One Residue at a Time: A Nanobody Against the Glucitol Operon Repressor

A single arginine stands out on one face of the target studied here, a long, positively charged side chain surrounded mostly by small or greasy neighbors. The target is the glucitol operon repressor from Mycolicibacterium smegmatis, and the chain below may be only one domain of it.

Target sequence: MDALVGPVAETAIASFRVDATYVGVHGIDPDAGLTSPNIAEAHTNRALIAIGAKLVVLADHTKYGEIGTNVFADLRQVDTLITDDRLADADRATLAGLVGTVMTAEVTTQP

That arginine is Arg46. It sits on a helix with His43, Ala47, Ile49, Ala50 and Ile51, and the chain then turns through a loop at Gly52 and Ala53. Next to it runs a strand, Val71, Phe72 and Ala73, followed by Asp74 in a loop and by Arg76 and Gln77 on another helix. The site therefore offers a nonpolar strand, a helix with small residues, and a few polar or charged side chains.

The binder is a nanobody, a single antibody domain that usually meets its target through three variable loops, called CDR1, CDR2 and CDR3. Its residues are counted straight along the chain shown, not by an antibody numbering scheme.

Starting binder: QVQLQESGGGLVQAGGSLRLSCAASGNISRIYTMGWYRQAPGKEREFVAAIFTDGELLYADSVKGRFTISRDNAKNTVYLQMNSLKPEDTAVYYCASNNRLYWGQGTQVTVSS

This is the structural model for those sequences.
């Protein structure tokens, strides 16, 4: 979870400073969309998405195919998905057909 | 695919009221939110109000207390009641669904002083 908020996430935030909403998710699925098992989190995310100009989603490969109980966005609403380099090529291709841009972050935390 | 049709715009004096309507048609079973955005000349489109499927409402600070969003599910229509209108409310108002995924064509609201 926290691996996507390190140096690469900070670089992505610097690239989209104005009018962007950054959202971490518990689940990303081609059919179900962006979901959360927590209704309060889903409601907050829906509100943030409604007021922002761009939607940037941070989700590592473990979130692909995960489906929570509360849908808060369709993948076609996603401007940029930031994921890791462990996402399977077929899954990456599927997401690239739905979101605006897929960015791959190298998840490396070296002391 | 979802189609959105706005109506109800027009010219009104400051302090007056207007009610905008947005009728949704097409593949509406997947609509999670409907809302209103506006764009004044030379400015970026900005959020105004939204209504979610669970009935929760969201307003921009600039319109709180003056604008009310509501929904008639039988007609698949969302309304924006705009009271105490100010010249700065002048803009093209756009209906949107699913947090800006689908857009209407816009309706002009002009508030004269």
């Amino acid at each position: 979870m926290d691996a996507l908020v390190g140096p690469v996430a900070e670089t992505a935030i610097a690239s989209f400073r104005v009018d962007a909403t950054y959202v971490g998710v518990h689940g990303i699925d081609p059919d179900a969309g962006l979901t959360s098992p927590n209704i309060a989190e889903a409601h907050t995310n829906r509100a943030l998405i409604a007021i922002g100009a761009k939607l940037v989603v941070l989700a590592d490969h473990t979130k692909y195919g995960e489906i929570g109980t509360n849908v808060f966005a369709d993948l076609r609403q996603v401007d940029t998905l930031i994921t890791d380099d462990r996402l399977a090529d077929a899954d990456r291709a599927t997401l690239a057909g739905l979101v605006g841009t897929v960015m791959t972050a190298e998840v490396t935390t070296q002391p | 695919q979802v189609q959105l049709q706005e109506s109800g715009g027009g010219l009104v004096q400051a302090g007056g009221s207007l009610r905008l309507s947005c009728a949704a048609s097409g593949n509406i079973s997947r609509i999670y939110t409907m809302g209103w955005y506006r764009q004044a000349p030379g400015k970026e489109r900005e959020f105004v109000a939204a209504i979610f499927t669970d009935g929760e409402l969201l307003y921009a600070d600039s319109v709180k207390g003056r604008f009310t969003i509501s929904r008639d599910n039988a007609k698949n229509t969302v309304y924006l009641q705009m009271n105490s209108l100010k010249p700065e409310d002048t803009a093209v108002y756009y209906c949107a669904s699913n947090n800006r995924l689908y857009w209407g064509q816009g309706t002009q609201v002009t508030v004269s002083s």

Everything that follows is computed, not measured: a model predicts each interface and judges how well it should bind. For the starting binder, the model settles on no dependable placement against the target, so none of its contacts can be trusted. Each trial swaps one or more residues in the best design so far, and a swap is carried forward only if the result is predicted to bind better.

The first trial is L101Y, in CDR3. The swap may render the binder less potent at binding the target than the starting design. Leu101 is a mid-sized nonpolar side chain, and Tyr101 is larger, with an aromatic ring and a hydroxyl. Neither version has a reliable placement, so contacts cannot explain the drop. The added bulk is one possible reason. Leu101 stays.

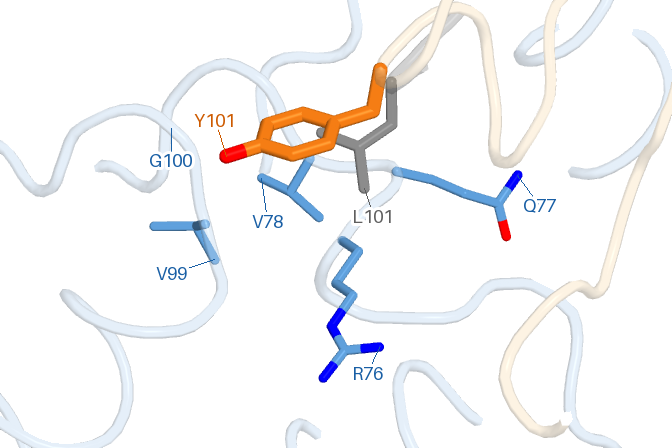
Close-up of L101Y, with the old binder laid onto the new pose; the old side chain is gray, the new one orange, and the target's residues, including Arg76 and Gln77, blue. Here and below, any dashes link polar atoms that lie close in one sampled model; the description keeps to bonds found in a majority of the models.

The next trial is L101E, at the same CDR3 position. Against the target, this swap is predicted to make for a worse binder. Glu101 replaces a nonpolar side chain with a negatively charged one. The model again gives no trustworthy contacts before or after, but losing nonpolar character may be part of the cost. Leu101 is kept.

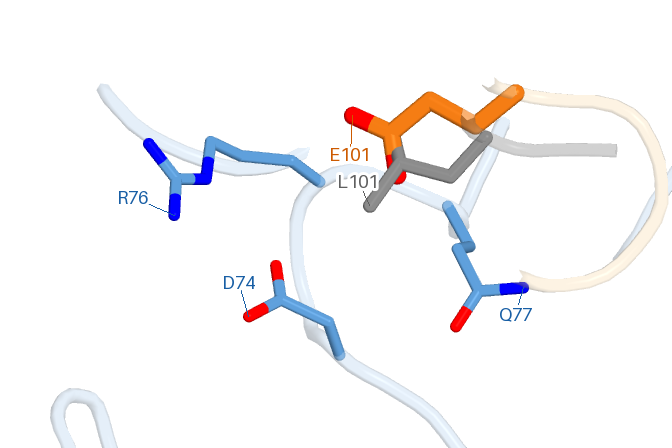
Close-up of L101E, with the target's Asp74, Arg76 and Gln77.

Next comes Y102I, one residue further along CDR3. Following this swap, predicted binding to the target is essentially unaltered. Tyr102 is aromatic and can hydrogen-bond through its hydroxyl, while Ile102 is smaller and purely nonpolar. With no dependable contacts for either, the model offers no structural explanation. The best design so far keeps Tyr102.

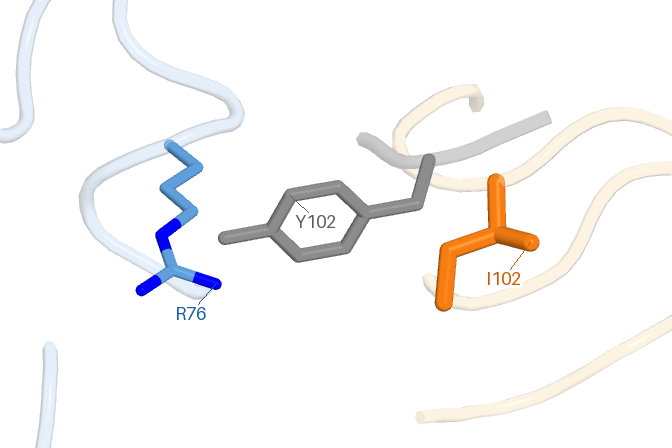
Close-up of Y102I, with the target's Arg76.

The following trial is Y102N. It may render the binder about as potent at binding the target as the best design so far. Asn102 is small and polar, quite unlike both tyrosine and isoleucine, yet the prediction hardly moves. Contacts are again unresolved, but a position that accepts such different side chains probably contributes little in this setting. Tyr102 remains.

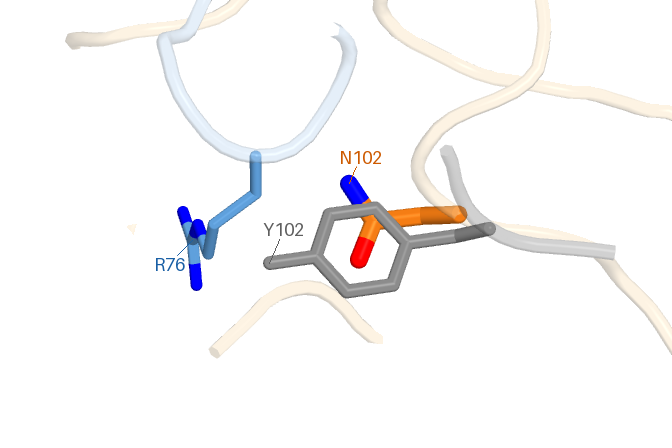
Close-up of Y102N, with the target's Arg76.

Now R100N, also in CDR3. Against the target, it is expected to make for a worse binder. Arg100 is long and positively charged; Asn100 is short and neutral. No contact can be relied on in either version, so whether the lost length or the lost charge matters more is open. Arg100 stays.

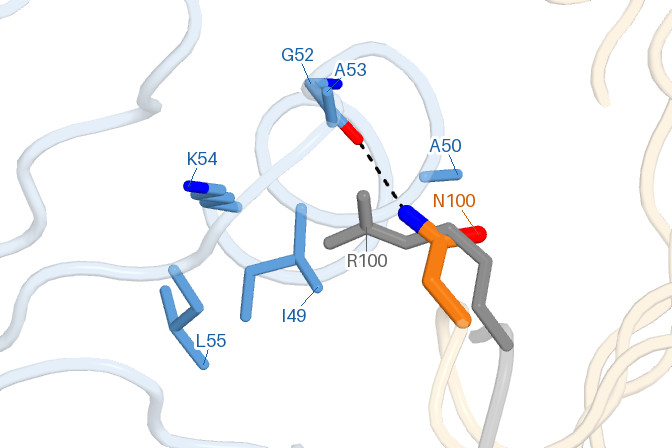
Close-up of R100N, with target residues including Ile49, Gly52 and Ala53.

The next trial is R30H, in CDR1. Following the swap, binding to the target is predicted to be unaltered. Arg30 is long and firmly positive, while His30 is shorter, aromatic and only partly charged at most. Neither has a dependable contact, and the prediction gives no sign that this position needs arginine. The swap is not carried forward.

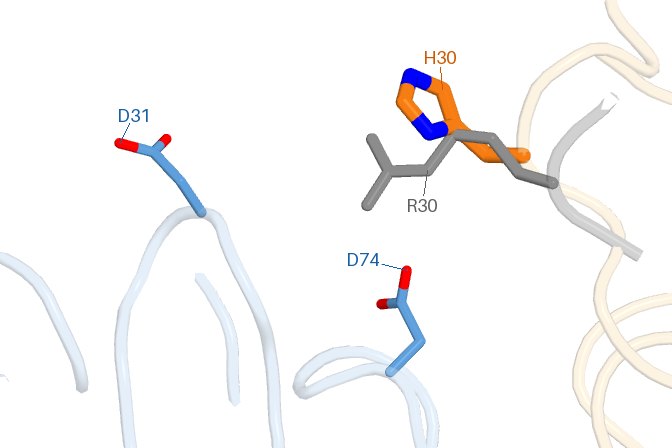
Close-up of R30H, with the target's Asp31 and Asp74.

R100S returns to CDR3. It may render the binder less potent at binding the target than the best design so far. Ser100 is smaller still than asparagine, and also uncharged. The interface is unresolved both before and after, but two short replacements have now been predicted to do worse than arginine, which hints that reach is useful here. Arg100 is retained.

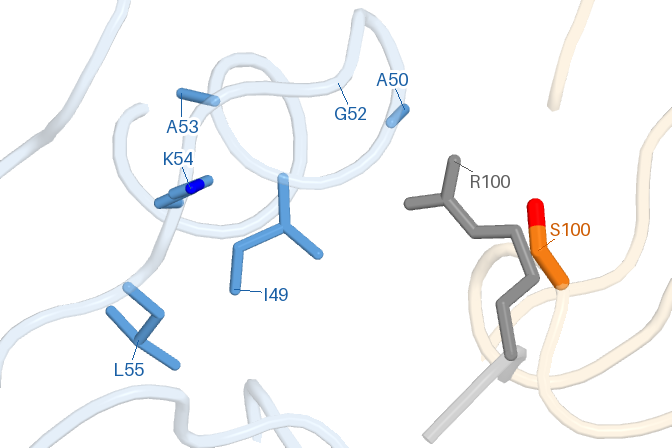
Close-up of R100S, with target residues including Ile49, Gly52 and Ala53.

The next trial is N99D, beside it in CDR3. Against the target, this swap is predicted to make for a worse binder. Asn99 and Asp99 are nearly the same size, but asparagine is neutral and aspartate is negatively charged. No reliable contacts are available to explain the result, though the new charge is the likeliest culprit. Asn99 is kept.

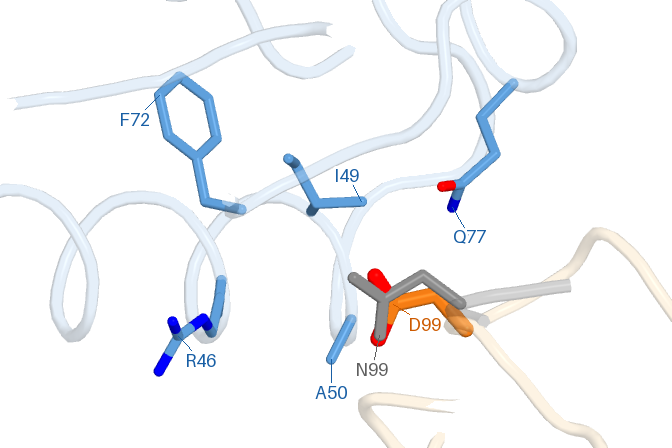
Close-up of N99D, with target residues including Arg46, Ile49 and Gln77.

Next is a pair, R30N + E56Y, in CDR1 and CDR2. Following these swaps, binding to the target is predicted to be enhanced. Glu56 had no dependable contact, whereas Tyr56 now rests against the target's His43. Asn30 makes no steady contact. An aromatic side chain plausibly suits the neighborhood of a histidine better than glutamate does, but the two swaps arrive together, so the gain cannot be assigned to either. Both are carried forward, and the best design so far now has Asn30 and Tyr56.

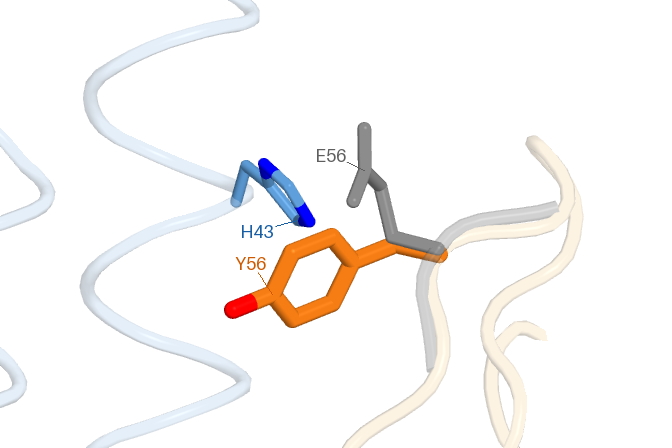
Close-up of E56Y, with the old binder laid onto the new pose, beside the target's His43.

The next trial is R100Y, in CDR3. It may render the binder equally potent at binding the target, relative to the best design so far. In that design, the side chain of Arg100 hydrogen-bonds to the target's backbone at Ile49 and Gly52. Tyr100 gives up those bonds and lies against Ile49 instead, while a hydrogen bond from the backbone of the binder's Asn99 to Gln77 also disappears. Tyrosine is large enough to reach the target in its own way, which may be why it holds up where asparagine and serine do not. Arg100 stays.

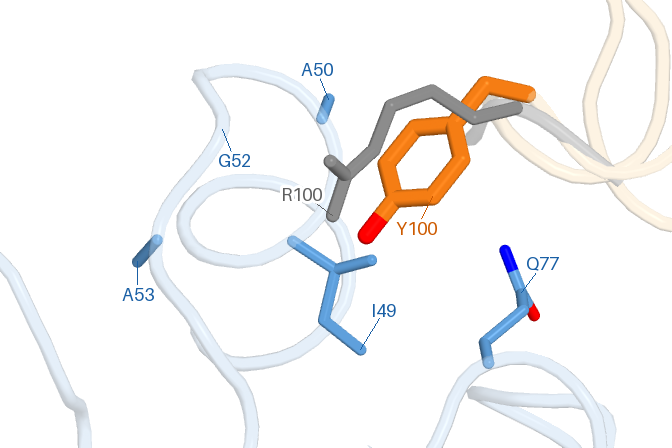
Close-up of R100Y, with target residues including Ile49, Gly52 and Gln77.

Next is Y56K, in CDR2. Against the target, it is predicted to make for a worse binder. Tyr56 leans on His43, and Lys56 leaves the model without a dependable placement. Lysine brings a positive charge to a part of the target that already has positively charged Arg46 close by, a plausible mismatch. Tyr56 is kept.

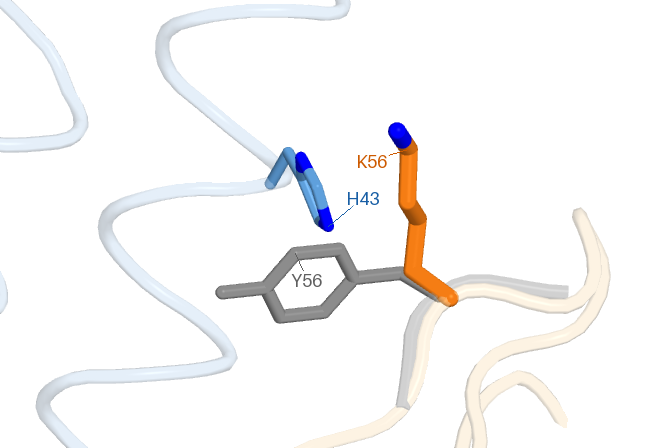
Close-up of Y56K, with the variant laid onto the earlier design's pose, beside the target's His43.

The following trial is F52N, also in CDR2. Following the swap, binding to the target is predicted to be greatly reduced. Phe52 lies against both His43 and Arg46. Asn52 is small and polar, and with it the model no longer finds a trustworthy interface. The loss of a broad aromatic surface is the likely reason. Phe52 remains.

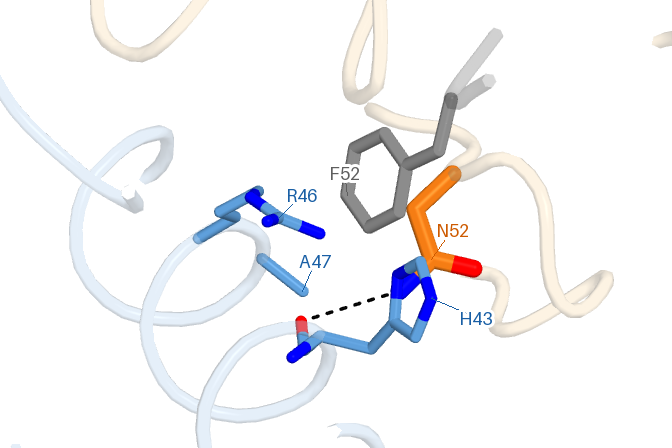
Close-up of F52N, with the target's His43, Arg46 and Ala47.

F52Y is tried at the same position. It may render the binder more potent at binding the target than the best design so far. Tyr52 keeps the aromatic ring and adds a hydroxyl. It still lies against Arg46, though no longer against His43. The whole pose shifts as well: the binder's Asp54 forms a salt bridge with Arg46, Tyr56 now touches Arg46 as well as His43, and the side chain of Asn99 hydrogen-bonds to Gln77. In exchange, Thr33 leaves Arg46, and Asn99 loses a hydrogen bond to the backbone of Arg46 and its contact with Ala50. The improvement may owe much to this rearrangement around Arg46, not to the hydroxyl alone. Tyr52 is carried forward.

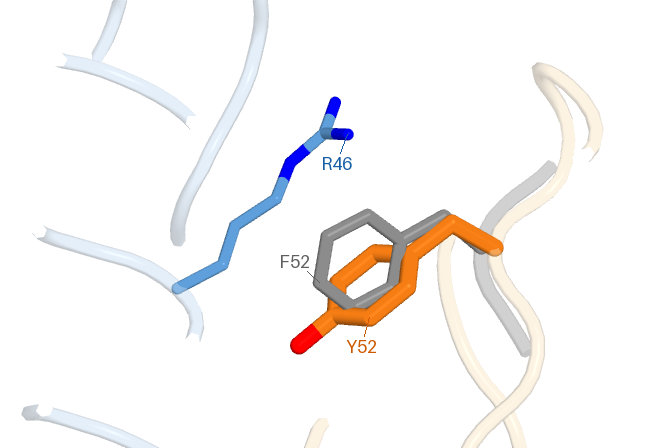
Close-up of F52Y, with the old binder laid onto the new pose, beside the target's Arg46.

The next trial is another pair, Y32S + Y56H, in CDR1 and CDR2. Against the target, these swaps are predicted to make for a far worse binder. Tyr32 touches Val71, Phe72, Ala73 and Asp74, and its side chain hydrogen-bonds to the backbone of Phe72 and to Gln77. Tyr56 lies against His43 and Arg46. With Ser32 and His56, no dependable interface is left. Serine is much too small to cover what Tyr32 covers, which probably hurts, but the trial cannot separate the two swaps. Both tyrosines stay.

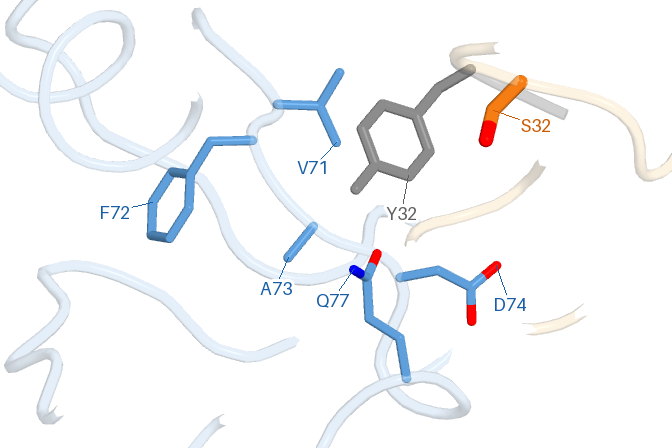
Close-up of Y32S, with the variant laid onto the earlier design's pose, beside target residues including Val71, Phe72 and Gln77.

Next is L58G, in CDR2. Following the swap, binding to the target is expected to be greatly reduced. Leu58 rests against Ala47, a small nonpolar residue on the target's helix. Gly58 has no side chain to offer, and the model loses its hold on the interface. The missing nonpolar surface is the simplest explanation. Leu58 is kept.

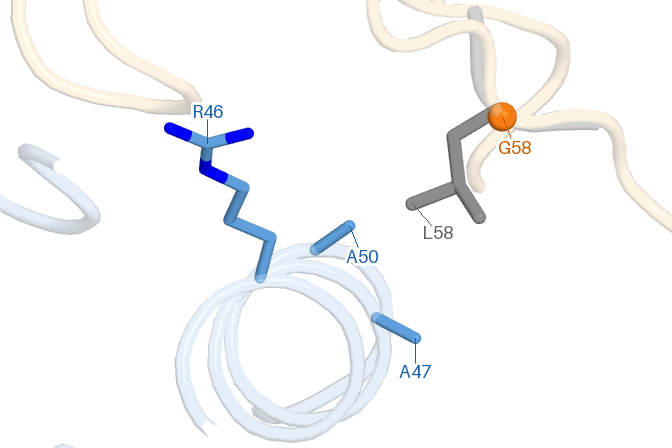
Close-up of L58G, with the target's Arg46, Ala47 and Ala50.

The next trial is Y32L, in CDR1. It may render the binder far more potent at binding the target than the best design so far. Leu32 still covers Val71, Phe72 and Ala73, but it gives up the contact with Asp74 and the hydrogen bonds that Tyr32 made to the backbone of Phe72 and to Gln77. Elsewhere, Leu58 reaches Arg46, Asn98 touches Gln77, and Arg100 touches Ala53. A smaller, wholly nonpolar side chain may fit this greasy strand better, even at the price of two hydrogen bonds. Leu32 is carried forward.

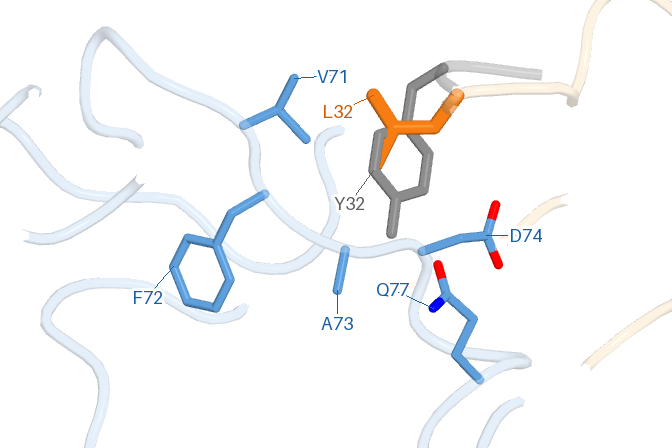
Close-up of Y32L, with target residues including Val71, Phe72, Ala73 and Gln77.

Y52Q is next, in CDR2. Against the target, it is predicted to make for a far worse binder. Tyr52 lies against Arg46. Gln52 is polar and flexible but has no ring, and the model can no longer place the binder dependably. Like asparagine before it, glutamine lacks the aromatic surface that phenylalanine and tyrosine share, a likely reason for the fall. Tyr52 stays.

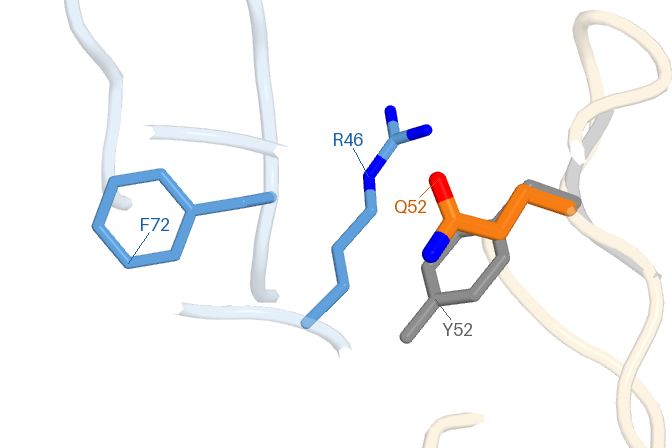
Close-up of Y52Q, with the variant laid onto the earlier design's pose, beside the target's Arg46 and Phe72.

The next trial is Y56D, also in CDR2. Following the swap, binding to the target is predicted to be about unaltered. Tyr56 lies against His43 and Arg46. Asp56 keeps touching His43, hydrogen-bonds to it, and forms a salt bridge with Arg46. Opposite charges attract, so this salt bridge may make up for the lost aromatic surface. With no predicted gain, Tyr56 is retained.

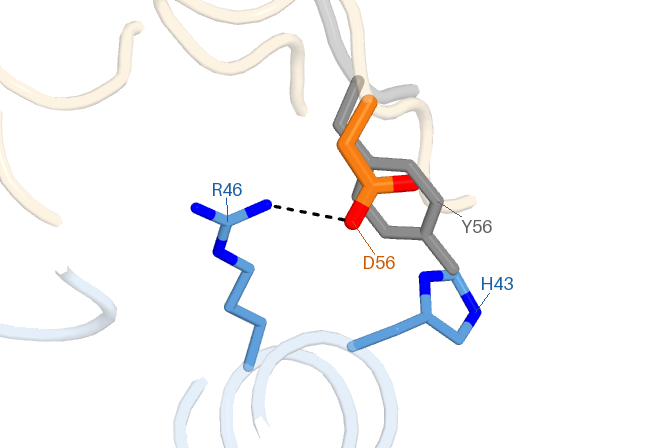
Close-up of Y56D, with the target's His43 and Arg46.

Next is L32F, in CDR1. It may render the binder far less potent at binding the target than the best design so far. Phe32 touches Val71, Phe72 and Ala73, just as Leu32 does, and adds Asp74. Other contacts appear too: Asn99 against Gln77, Leu101 against Asp74, and a hydrogen bond from Tyr102 to Arg76. Yet Leu58 loses Arg46, and Asn98 loses both its touch on Gln77 and its backbone's hydrogen bond to that residue. Phenylalanine is nonpolar too, so greasiness alone is not enough; its larger ring may upset the fit. Leu32 stays.

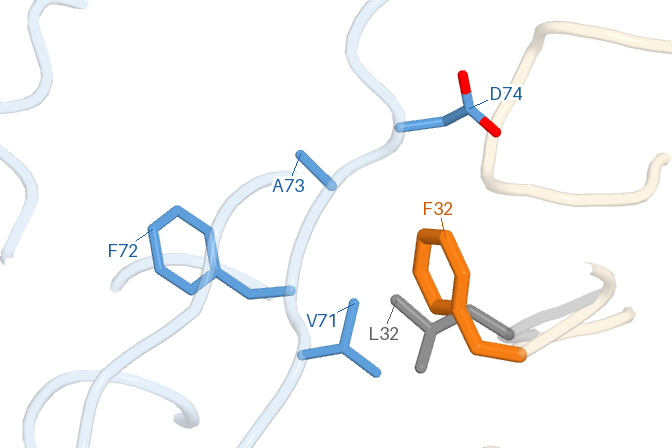
Close-up of L32F, with the old binder laid onto the new pose, beside the target's Val71, Phe72, Ala73 and Asp74.

The best design overall is therefore the one reached with Y32L. It differs from the starting binder by R30N, Y32L, F52Y and E56Y, and it is predicted to bind far better than that start, now with a confidently modelled interface.

Final binder: QVQLQESGGGLVQAGGSLRLSCAASGNISNILTMGWYRQAPGKEREFVAAIYTDGYLLYADSVKGRFTISRDNAKNTVYLQMNSLKPEDTAVYYCASNNRLYWGQGTQVTVSS

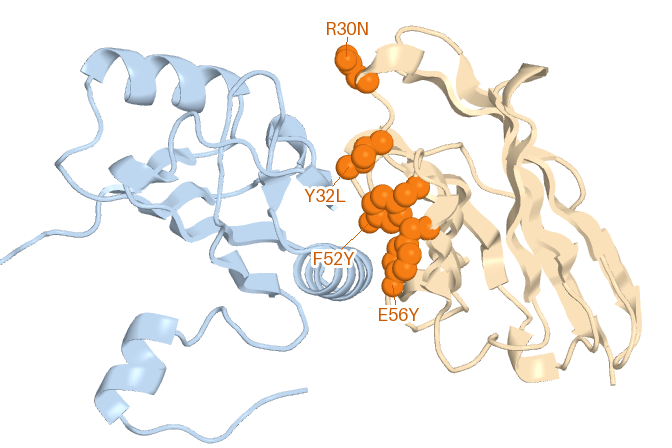
The whole final complex, with the target in pale blue, the binder in pale orange, and the side chains that differ from the start as orange spheres.

What does this target want from a binder? The predictions favor a compact, nonpolar side chain at position 32, facing the strand of Val71, Phe72 and Ala73. Leucine does far better there than either tyrosine or phenylalanine. Serine also fares badly, though only in a trial that changes position 56 too.

Around Arg46, they favor an aromatic residue at position 52. Tyrosine is preferred to phenylalanine, and the small or flexible polar residues asparagine and glutamine are best avoided. Asp54 supports this area with a salt bridge to Arg46, although no trial swaps it. Position 56 is more forgiving: tyrosine and aspartate come out about equal, while lysine does worse. The start's glutamate cannot be judged alone, because it was replaced together with Arg30. Position 58 needs a real side chain; leucine covers Ala47 and Arg46, and glycine gives that up.

In CDR3, the predictions favor neutral asparagine over aspartate at position 99, where it touches Ile49 and hydrogen-bonds to Gln77. Position 100 calls for a long or large side chain: arginine, which hydrogen-bonds to the backbone of Gly52 and touches Ala53, or tyrosine, but not asparagine or serine. Leucine is preferred at position 101, where it rests against Arg76, over tyrosine or glutamate. Position 102 tolerated both changes tried, and position 30 tolerated histidine, but those trials were run on the starting binder, before the model had a dependable pose. Two framework residues, Tyr37 and Phe47, also meet the helix near Ala50, and neither was tested.

The broader lesson is that counting contacts is not enough. The swap to leucine at position 32 gives up hydrogen bonds and is still predicted to help greatly, while phenylalanine there adds contacts and is predicted to hurt. For this target, the predictions favor matching each side chain's size and character to the patch it faces: compact and nonpolar against the strand, aromatic or negatively charged near Arg46, and neutral and polar beside Gln77.